User: What chemical problem does this site on a DinB superfamily protein from Bacillaceae pose for a 66-residue minibinder?

Target: MSDILFKQFEQVRSWTIEVIKSIPEDIVHITPRGFSNNILWQIGHILSSTEYFLFELPEKNNHLPDNYVELFGTGTSPEQWKQRVPTVAQLITDLERQSDHIKQMSNNQMNQTIAKPKHGFQTVEDCASFSVLHEALHIGKIEEMKRILTCLE

Starting binder: MSEEERRKAEELYEEFRSLVERGEYRAAYRVLRRYAFFNNEVANEVGQTPEGRRLYDEAFDELLAQ

Computed backbone of the complex, before any changes:
Amino acid sequence: MSDILFKQFEQVRSWTIEVIKSIPEDIVHITPRGFSNNILWQIGHILSSTEYFLFELPEKNNHLPDNYVELFGTGTSPEQWKQRVPTVAQLITDLERQSDHIKQMSNNQMNQTIAKPKHGFQTVEDCASFSVLHEALHIGKIEEMKRILTCLE
Amino acid sequence: MSEEERRKAEELYEEFRSLVERGEYRAAYRVLRRYAFFNNEVANEVGQTPEGRRLYDEAFDELLAQ
């Protein structure tokens, strides 16, 4: 079970980074008509949400800069940003470091019960399984944002 | 945000506004992409106004109609 899940994390993260590297950097701050956020936010949201499901929720740990949840957490938006935000290059670095932290997790850590179950999740493995699906969902949003923004040229 | 960054953002916003007002929507969109060189702080403070949102919406909607 955990071996398949680790392979899925590697595959989805490789896909995420491949997609991000294909995006013209001059469109990542543009919110497409009908969307509530931009590509840069989507990248940060993948990163912040994965950290939440795999490390913060189960162990109250967070390897990311303190302000990322305020920039990229659920319910935030680029319109609320009052400070400089990370570059795409910085977010790629953060995604790669997060992938390294995930690779260091053991099967024992994956099987741990969450002290206060949330969102119907009982174990770390439950959170991790959802996190893979969540990342794939947001990759799809990023690809549609890219398509829309590049077709307007 | 530096004074230079703000000045550049204001120049790009004025260029964007002028192009939208003349109906030059593709050129306006190219200016908008150059504007994305600035971090969100500059872009938000200069361009995320009610006027800026209205001009953006007009340019985007007109380009989609083509």
């Amino acid at each position: 079970m955990s071996d398949i899940l680790f392979k899925q994390f590697e595959q989805v993260r490789s896909w995420t980074i491949e997609v991000i590297k294909s995006i013209p950097e001059d469109i990542v701050h543009i919110t497409p008509r009908g969307f509530s956020n931009n590509i840069l936010w989507q990248i940060g949201h993948i990163l912040s949400s994965t950290e939440y499901f795999l490390f913060e929720l189960p162990e109250k740990n967070n390897h990311l800069p303190d302000n990322y949840v305020e920039l990229f957490g659920t319910g935030t938006s680029p319109e609320q940003w009052k400070q400089r935000v990370p570059t795409v290059a910085q977010l790629i670095t953060d995604l790669e470091r997060q992938s390294d932290h995930i690779k260091q997790m053991s099967n024992n850590q994956m099987n741990q019960t969450i002290a206060k179950p949330k969102h119907g999740f009982q174990t770390v493995e439950d959170c991790a399984s959802f996190s893979v699906l969540h990342e794939a969902l947001h990759i799809g949003k990023i690809e549609e944002m890219k398509r829309i923004l590049t077709c307007l040229e | 945000m530096s004074e230079e960054e703000r000045r550049k953002a204001e120049e790009l916003y004025e260029e964007f506004r002028s192009l939208v007002e003349r109906g030059e929507y593709r050129a306006a969109y190219r200016v908008l992409r150059r504007y994305a060189f600035f971090n969100n702080e500059v872009a938000n403070e200069v361009g995320q106004t009610p006027e800026g949102r209205r001009l953006y919406d007009e340019a985007f909607d007109e380009l989609l109609a083509q």

Advisor: The binder has to cover greasy side chains while satisfying the charges and exposed loop backbone around them. The target presents nonpolar Ile30, Pro32, Val85, Leu149 and Leu152 among acidic Asp26, Glu79 and Glu153 and basic Arg33 and Arg84. All structures here are computer models, and every binding outcome is predicted from them rather than measured.

User: Taking the starting binder as the template, would Asn40→Gln, Phe60→Arg and Asp61→Glu be a gain or a loss?

Advisor: A predicted loss, with no reliable pose. In the template, Asn40 hydrogen-bonds to target Gln83's backbone, Asp61 pairs with target Arg33, and Phe60 covers target Pro32, Arg33, Ile148, Leu149 and Leu152. A charge on that largely greasy patch may be costly, though the mutations are not separated.

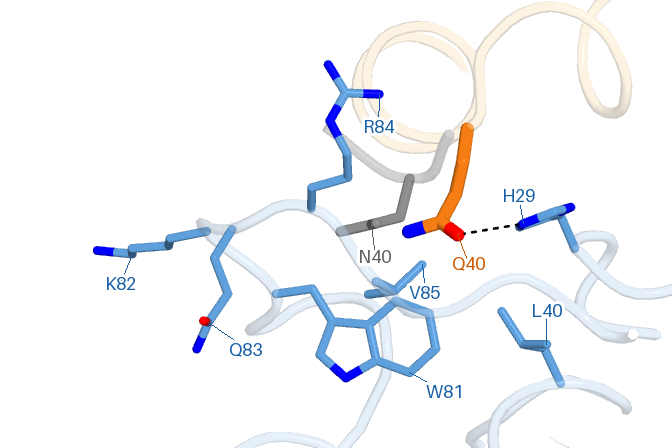
Asn40→Gln near target Gln83 and Val85, with the old side chain gray, the new one orange and target residues blue. Here and below, any dashes link polar atoms that lie close in one sampled model; the text follows the consensus of the predictions, so the two can differ.

User: Quick check on Glu41→Asp with Leu63→Trp: gain, loss or wash?

Advisor: Loss, as modelled, and the placement becomes uncertain. Glu41 only grazes target Lys82, Gln83 and Arg84, while Leu63 rests on target Leu152. Tryptophan may be too bulky there.

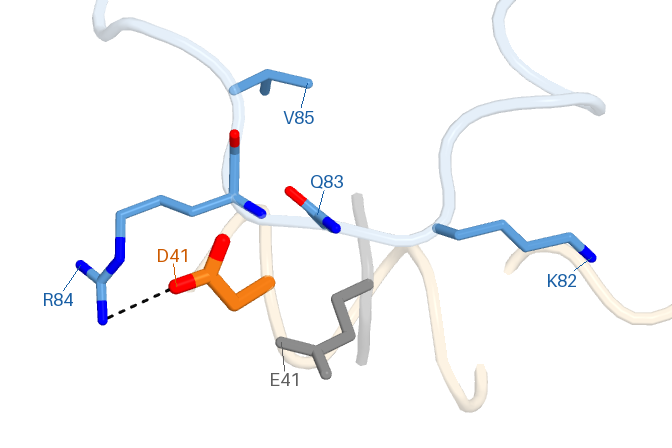
Glu41→Asp beside target Lys82, Gln83 and Arg84.

User: Do Ala36→Gly and Asn40→Val weaken or strengthen the grip?

Advisor: Neither: the predicted grip is essentially unchanged, so the template stays. Position 36 skims target His29 either way. Valine gives up the hydrogen bond to target Gln83 but lies against target His29, Trp81 and Val85, perhaps an even trade.

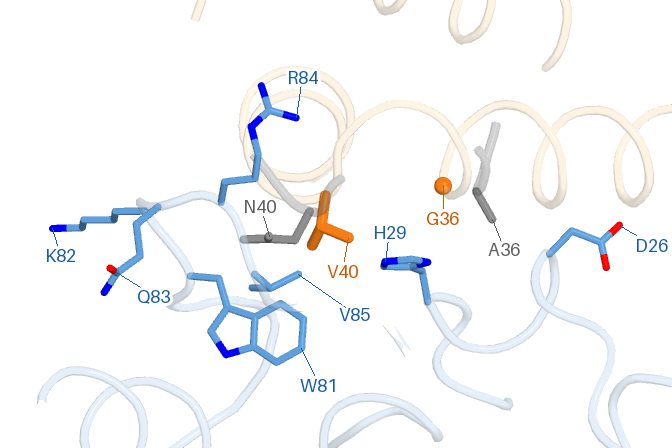
Ala36→Gly and Asn40→Val near target His29, Trp81 and Val85.

User: Do Arg26→Lys, Asn40→Tyr and Asp57→Asn favour binding or disfavour it?

Advisor: They favour it in the prediction, and this variant becomes the template. Tyr40, on helix 3, lies against target His29 and Val85 and hydrogen-bonds to the latter's backbone, plausibly uniting packing with a polar anchor. Lys26 keeps a backbone hydrogen bond to target Glu153 but not Leu152. Asn57 replaces a salt bridge to target Arg33 with a hydrogen bond.

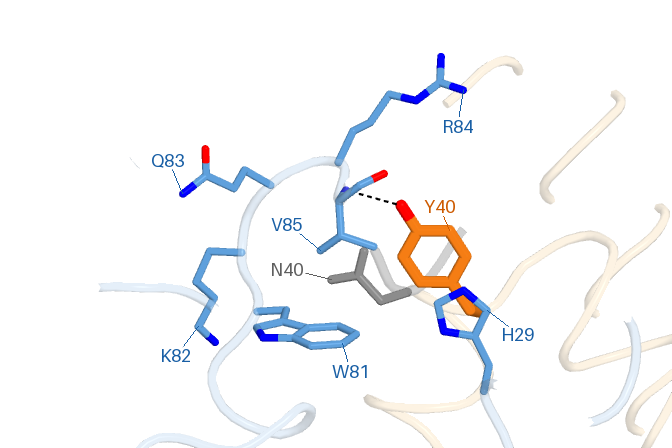
Asn40→Tyr near target His29 and Val85.

User: Does Glu41→Ile with Val46→Ala raise, lower or preserve binding?

Advisor: It lowers predicted binding and leaves no dependable pose. Glu41 merely brushes target Gln83 and Arg84, and Val46 has no consistent target contact, so the contacts do not explain this.

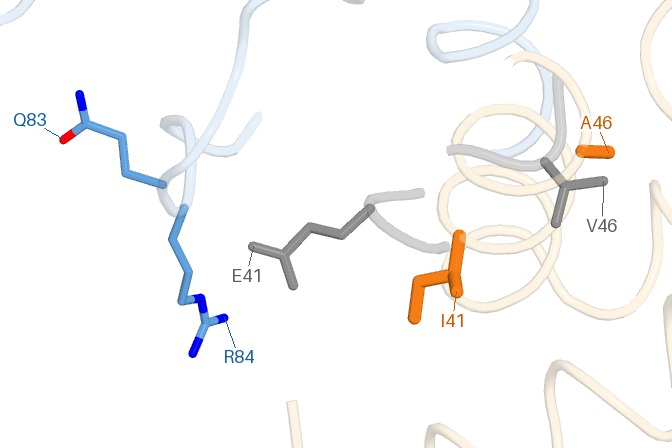
Glu41→Ile and Val46→Ala overlaid on the template's pose, with target Gln83 and Arg84.

User: What happens when the binder carries Gln48→Ile, Pro50→Arg and Asn57→Asp?

Advisor: Predicted binding deteriorates, and the pose is unresolved. Isoleucine cannot make Gln48's side-chain hydrogen bond to target Glu79's backbone. Pro50 makes no lasting target contact but may help start helix 4. Asp57 simply restores the starting residue facing target Arg33.

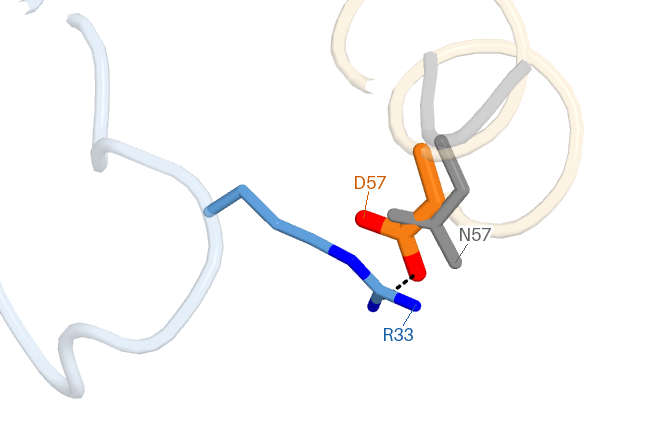
Asn57→Asp beside target Arg33.

User: Would Ala36→Phe with Ala59→Val be a gain or a loss?

Advisor: A computed gain, and both are carried forward. On helix 2, alanine scarcely reaches target His29 and Ile30, whereas phenylalanine presses on both, probably filling spare room. Position 59 stays off the target, and binder Arg30 picks up contact with target Glu153.

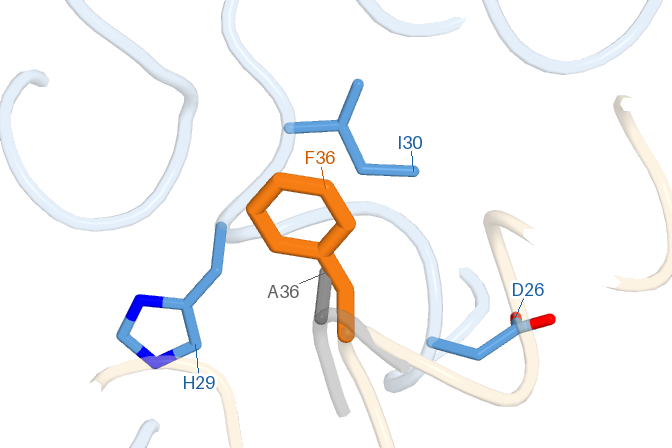
Ala36→Phe near target His29 and Ile30.

User: Phe36→Met and Phe60→Arg: gain, loss or wash?

Advisor: A large predicted loss, without a credible pose. Both rings touch target Ile30 in the template. Flexible methionine and charged arginine are probably poor substitutes for their broad nonpolar faces.

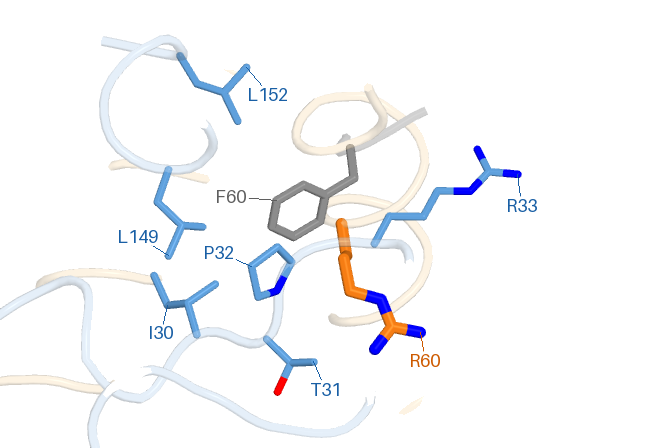
Phe60→Arg among target Ile30, Pro32, Leu149 and Leu152.

User: Do Arg33→Tyr and Tyr40→Gln weaken or strengthen the grip?

Advisor: They weaken the modelled grip greatly, and no placement is trustworthy. The binder's Arg33 forms salt bridges with target Asp26 and Glu153, which neutral tyrosine cannot replace. Gln40 also lacks the ring that lies on target His29, Arg84 and Val85.

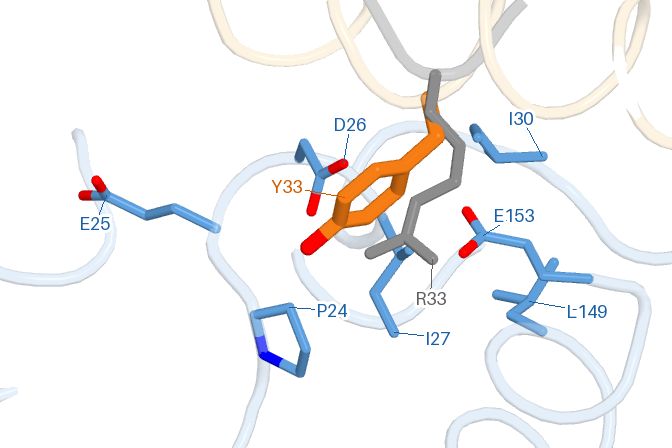
Arg33→Tyr overlaid on the template's pose, near target Asp26 and Glu153.

User: Does Glu41→Ile with Tyr56→Lys favour binding or disfavour it?

Advisor: It favours predicted binding, giving a new template. Glu41, which by now has a salt bridge and backbone hydrogen bond with target Arg84, yields to an isoleucine resting on target Gln83. Lys56 hydrogen-bonds to target Thr31's backbone, where Tyr56 has no steady contact, while binder Arg53 loses its salt bridge to target Glu79. Ile41 also appears in an earlier losing variant, so its partner mutation or the surrounding template probably matters.

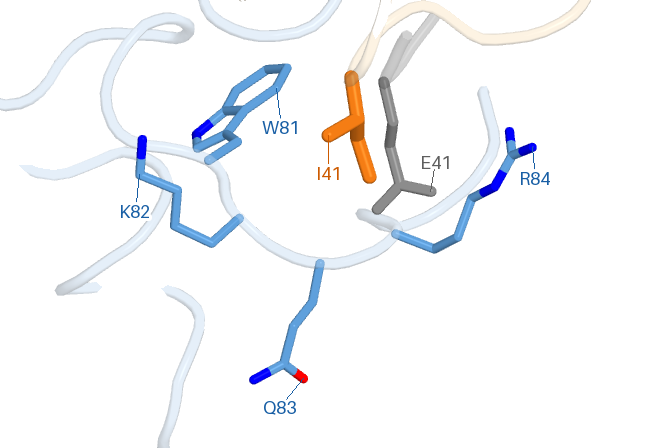
Glu41→Ile beside target Gln83 and Arg84.

User: Do Tyr35→Leu and Gln48→Ser raise, lower or preserve binding?

Advisor: They raise it in the model and join the template. Position 35 stays off the target, and serine touches target Glu79 as glutamine does. The gain may be indirect: Arg53 regains its salt bridge to target Glu79, Asn44 hydrogen-bonds to target Pro78's backbone, and Ile41 reaches target Arg84. However, Lys26 stops packing against target Glu153 and Lys56 loses its bond to target Thr31.

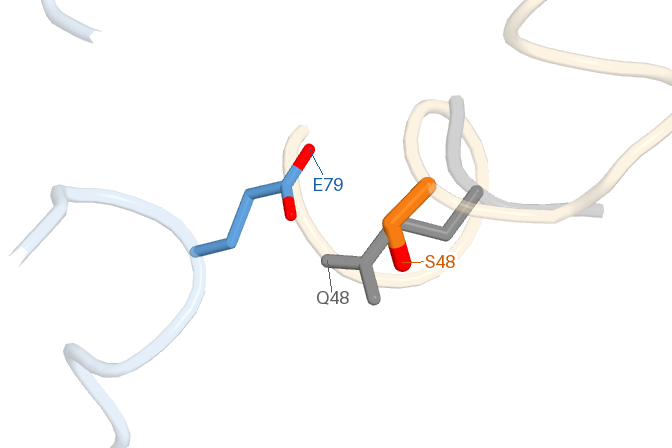
Gln48→Ser beside target Glu79.

User: What happens with Tyr40→Phe and Asn57→Tyr?

Advisor: Binding is expected to deteriorate. Phe40 still covers target His29 and Val85 but has no hydroxyl for the backbone hydrogen bond. Tyr57 leans on target Arg33 without asparagine's hydrogen bond, and Ile41 loses target Lys82 and Arg84. Packing alone seems not to repay these losses.

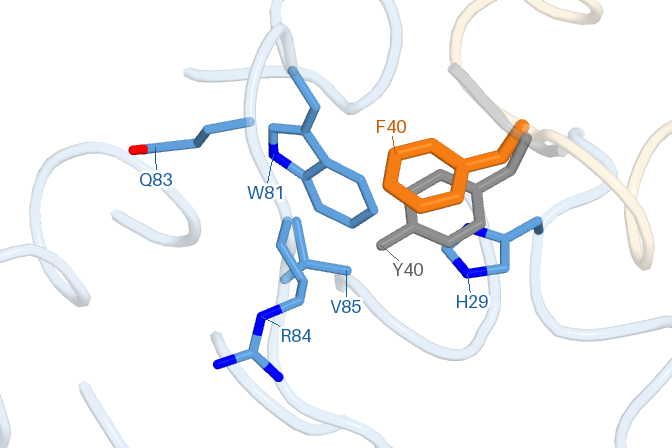
Tyr40→Phe near target His29, Trp81 and Val85.

User: Would Tyr40→Phe with Phe60→Tyr be a gain or a loss?

Advisor: A large loss, by prediction. Position 40 again forfeits its bond to target Val85. Tyr60 hydrogen-bonds to target Thr31's backbone but leaves target Ile30, Pro32 and Leu149, suggesting that the hydroxyl draws the ring off its nonpolar seat.

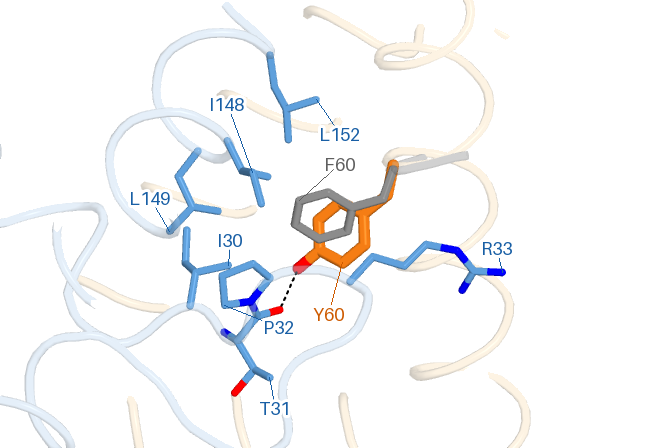
Phe60→Tyr near target Ile30, Thr31, Pro32 and Leu149.

User: Tyr29→Val, Ser48→Lys and Leu63→Met: gain, loss or wash?

Advisor: A heavy predicted loss, with a shifted pose. Tyr29 hydrogen-bonds to target Leu149's backbone and lies on target Leu152 and Glu153, whereas short valine hardly reaches Leu152. Met63 spreads onto target Leu149 and Cys151, apparently without compensating. Lys48 touches target Glu79 without a salt bridge, and Arg53 loses its own.

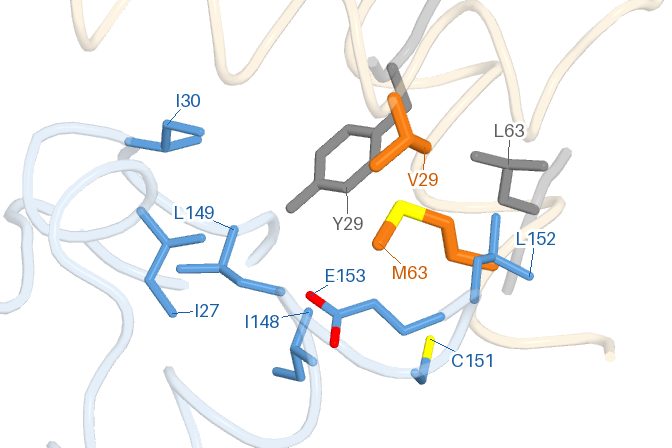
Tyr29→Val and Leu63→Met near target Leu149, Cys151 and Leu152.

User: Do Ile41→Glu and Phe60→Arg weaken or strengthen the grip?

Advisor: They sharply weaken the predicted grip, leaving the pose in doubt. Ile41 lies along target Lys82, Gln83 and Arg84, but earlier templates tolerate glutamate there. Suspicion falls more on arginine, which replaces the ring covering target Ile30, Pro32, Leu149 and Leu152.

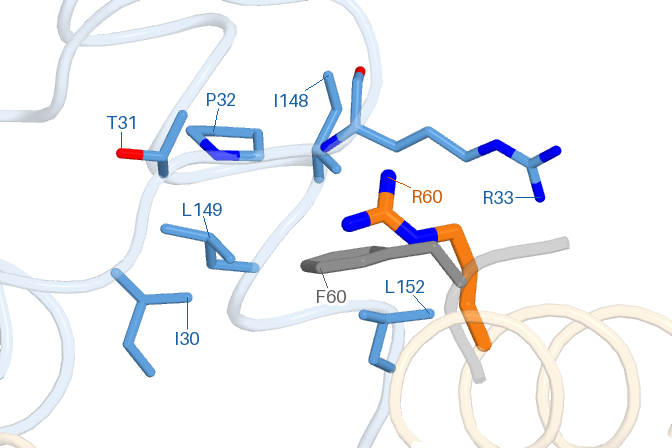
Phe60→Arg facing target Ile30, Pro32, Leu149 and Leu152.

User: Do Arg53→Ile, Asp61→Asn and Leu64→Phe favour binding or disfavour it?

Advisor: They strongly disfavour it in the model. Ile53 loses the salt bridge to target Glu79, and Asn61 exchanges the one to target Arg33 for a hydrogen bond. Phe64 extends from target Leu152 onto Ile148 and Cys151, but binder Tyr29 stops packing against target Leu152 and Glu153. Lost charge pairing and crowding may both contribute.

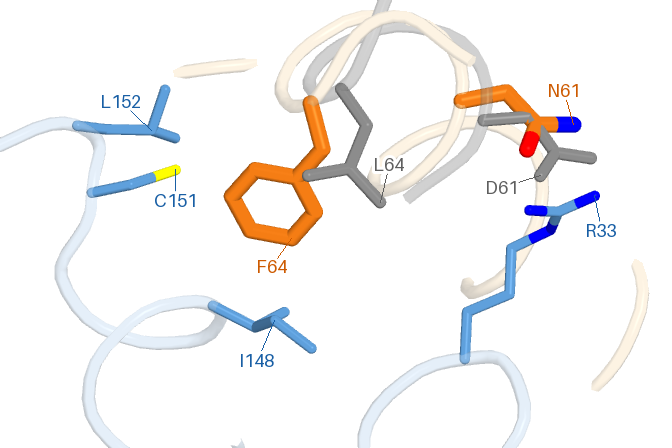
Asp61→Asn and Leu64→Phe with target Arg33, Ile148, Cys151 and Leu152.

User: Does Arg33→Glu with Phe60→Leu raise, lower or preserve binding?

Advisor: It lowers computed binding greatly, and no convincing pose emerges. Glutamate puts a negative charge where the binder's arginine pairs with target Asp26 and Glu153, so repulsion is likely. Leucine stays greasy but offers less surface than Phe60.

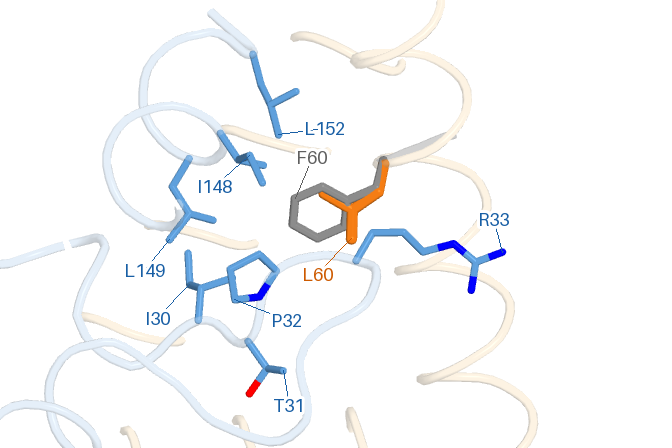
Phe60→Leu overlaid on the template's pose, near target Ile30, Pro32 and Leu149.

User: What happens with Tyr29→Arg, Arg33→Lys and Phe60→Leu?

Advisor: Predicted binding deteriorates severely, with no settled pose. Lysine keeps the charge facing target Asp26 and Glu153 but lacks arginine's reach and flat, multiply bonding tip. The rings at 29 and 60, both lying on target Leu152, disappear too, so the blame cannot be divided.

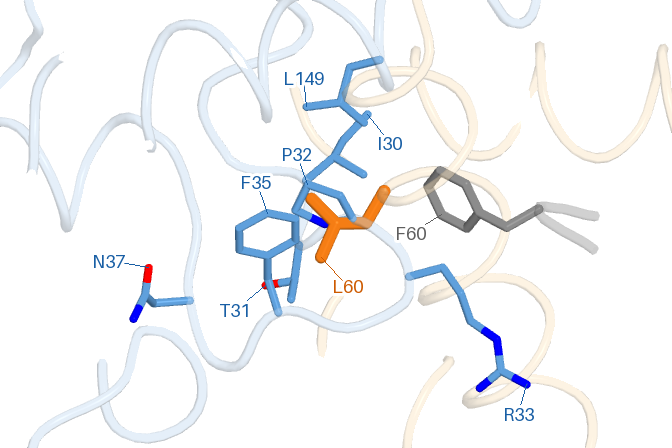
Phe60→Leu overlaid on the template's pose, beside target Ile30, Arg33 and Leu149.

User: Which design comes out best overall?

Advisor: The template completed by Tyr35→Leu and Gln48→Ser, which also carries Arg26→Lys, Ala36→Phe, Asn40→Tyr, Glu41→Ile, Tyr56→Lys, Asp57→Asn and Ala59→Val. It is predicted to bind far better than the start, with a confidently modelled interface.

Its sequence: MSEEERRKAEELYEEFRSLVERGEYKAAYRVLRRLFFFNYIVANEVGSTPEGRRLKNEVFDELLAQ

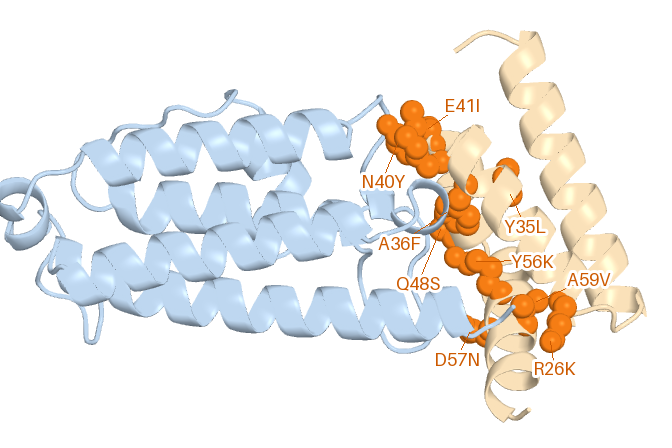
The whole final complex, with the target pale blue, the binder pale orange and side chains that differ from the start as orange spheres.

User: What does this target want from a binder?

Advisor: The predictions favour nonpolar packing edged with matched charges and backbone hydrogen bonds, although the mutations come in groups, so individual roles are inferred. On helix 2, they favour Tyr29 bonding to target Leu149's backbone, Arg33 between target Asp26 and Glu153, and Phe36 on target His29 and Ile30. On helix 3, Tyr40 supplies a ring for target His29 and a hydroxyl for target Val85's backbone, with Ile41, Asn44 and small Ser48 lining the target's 78–84 stretch. On helix 4, Phe60 covers the greasy patch, Leu63 and Leu64 rest on target Leu152, Arg53 pairs with target Glu79, and Asn57 and Asp61 meet target Arg33.

They argue against replacing binder Phe60 or Arg33, even with similar residues, against removing Tyr29's ring or Tyr40's hydroxyl, and against neutralising Arg53 and Asp61 together or adding bulk at 63 and 64.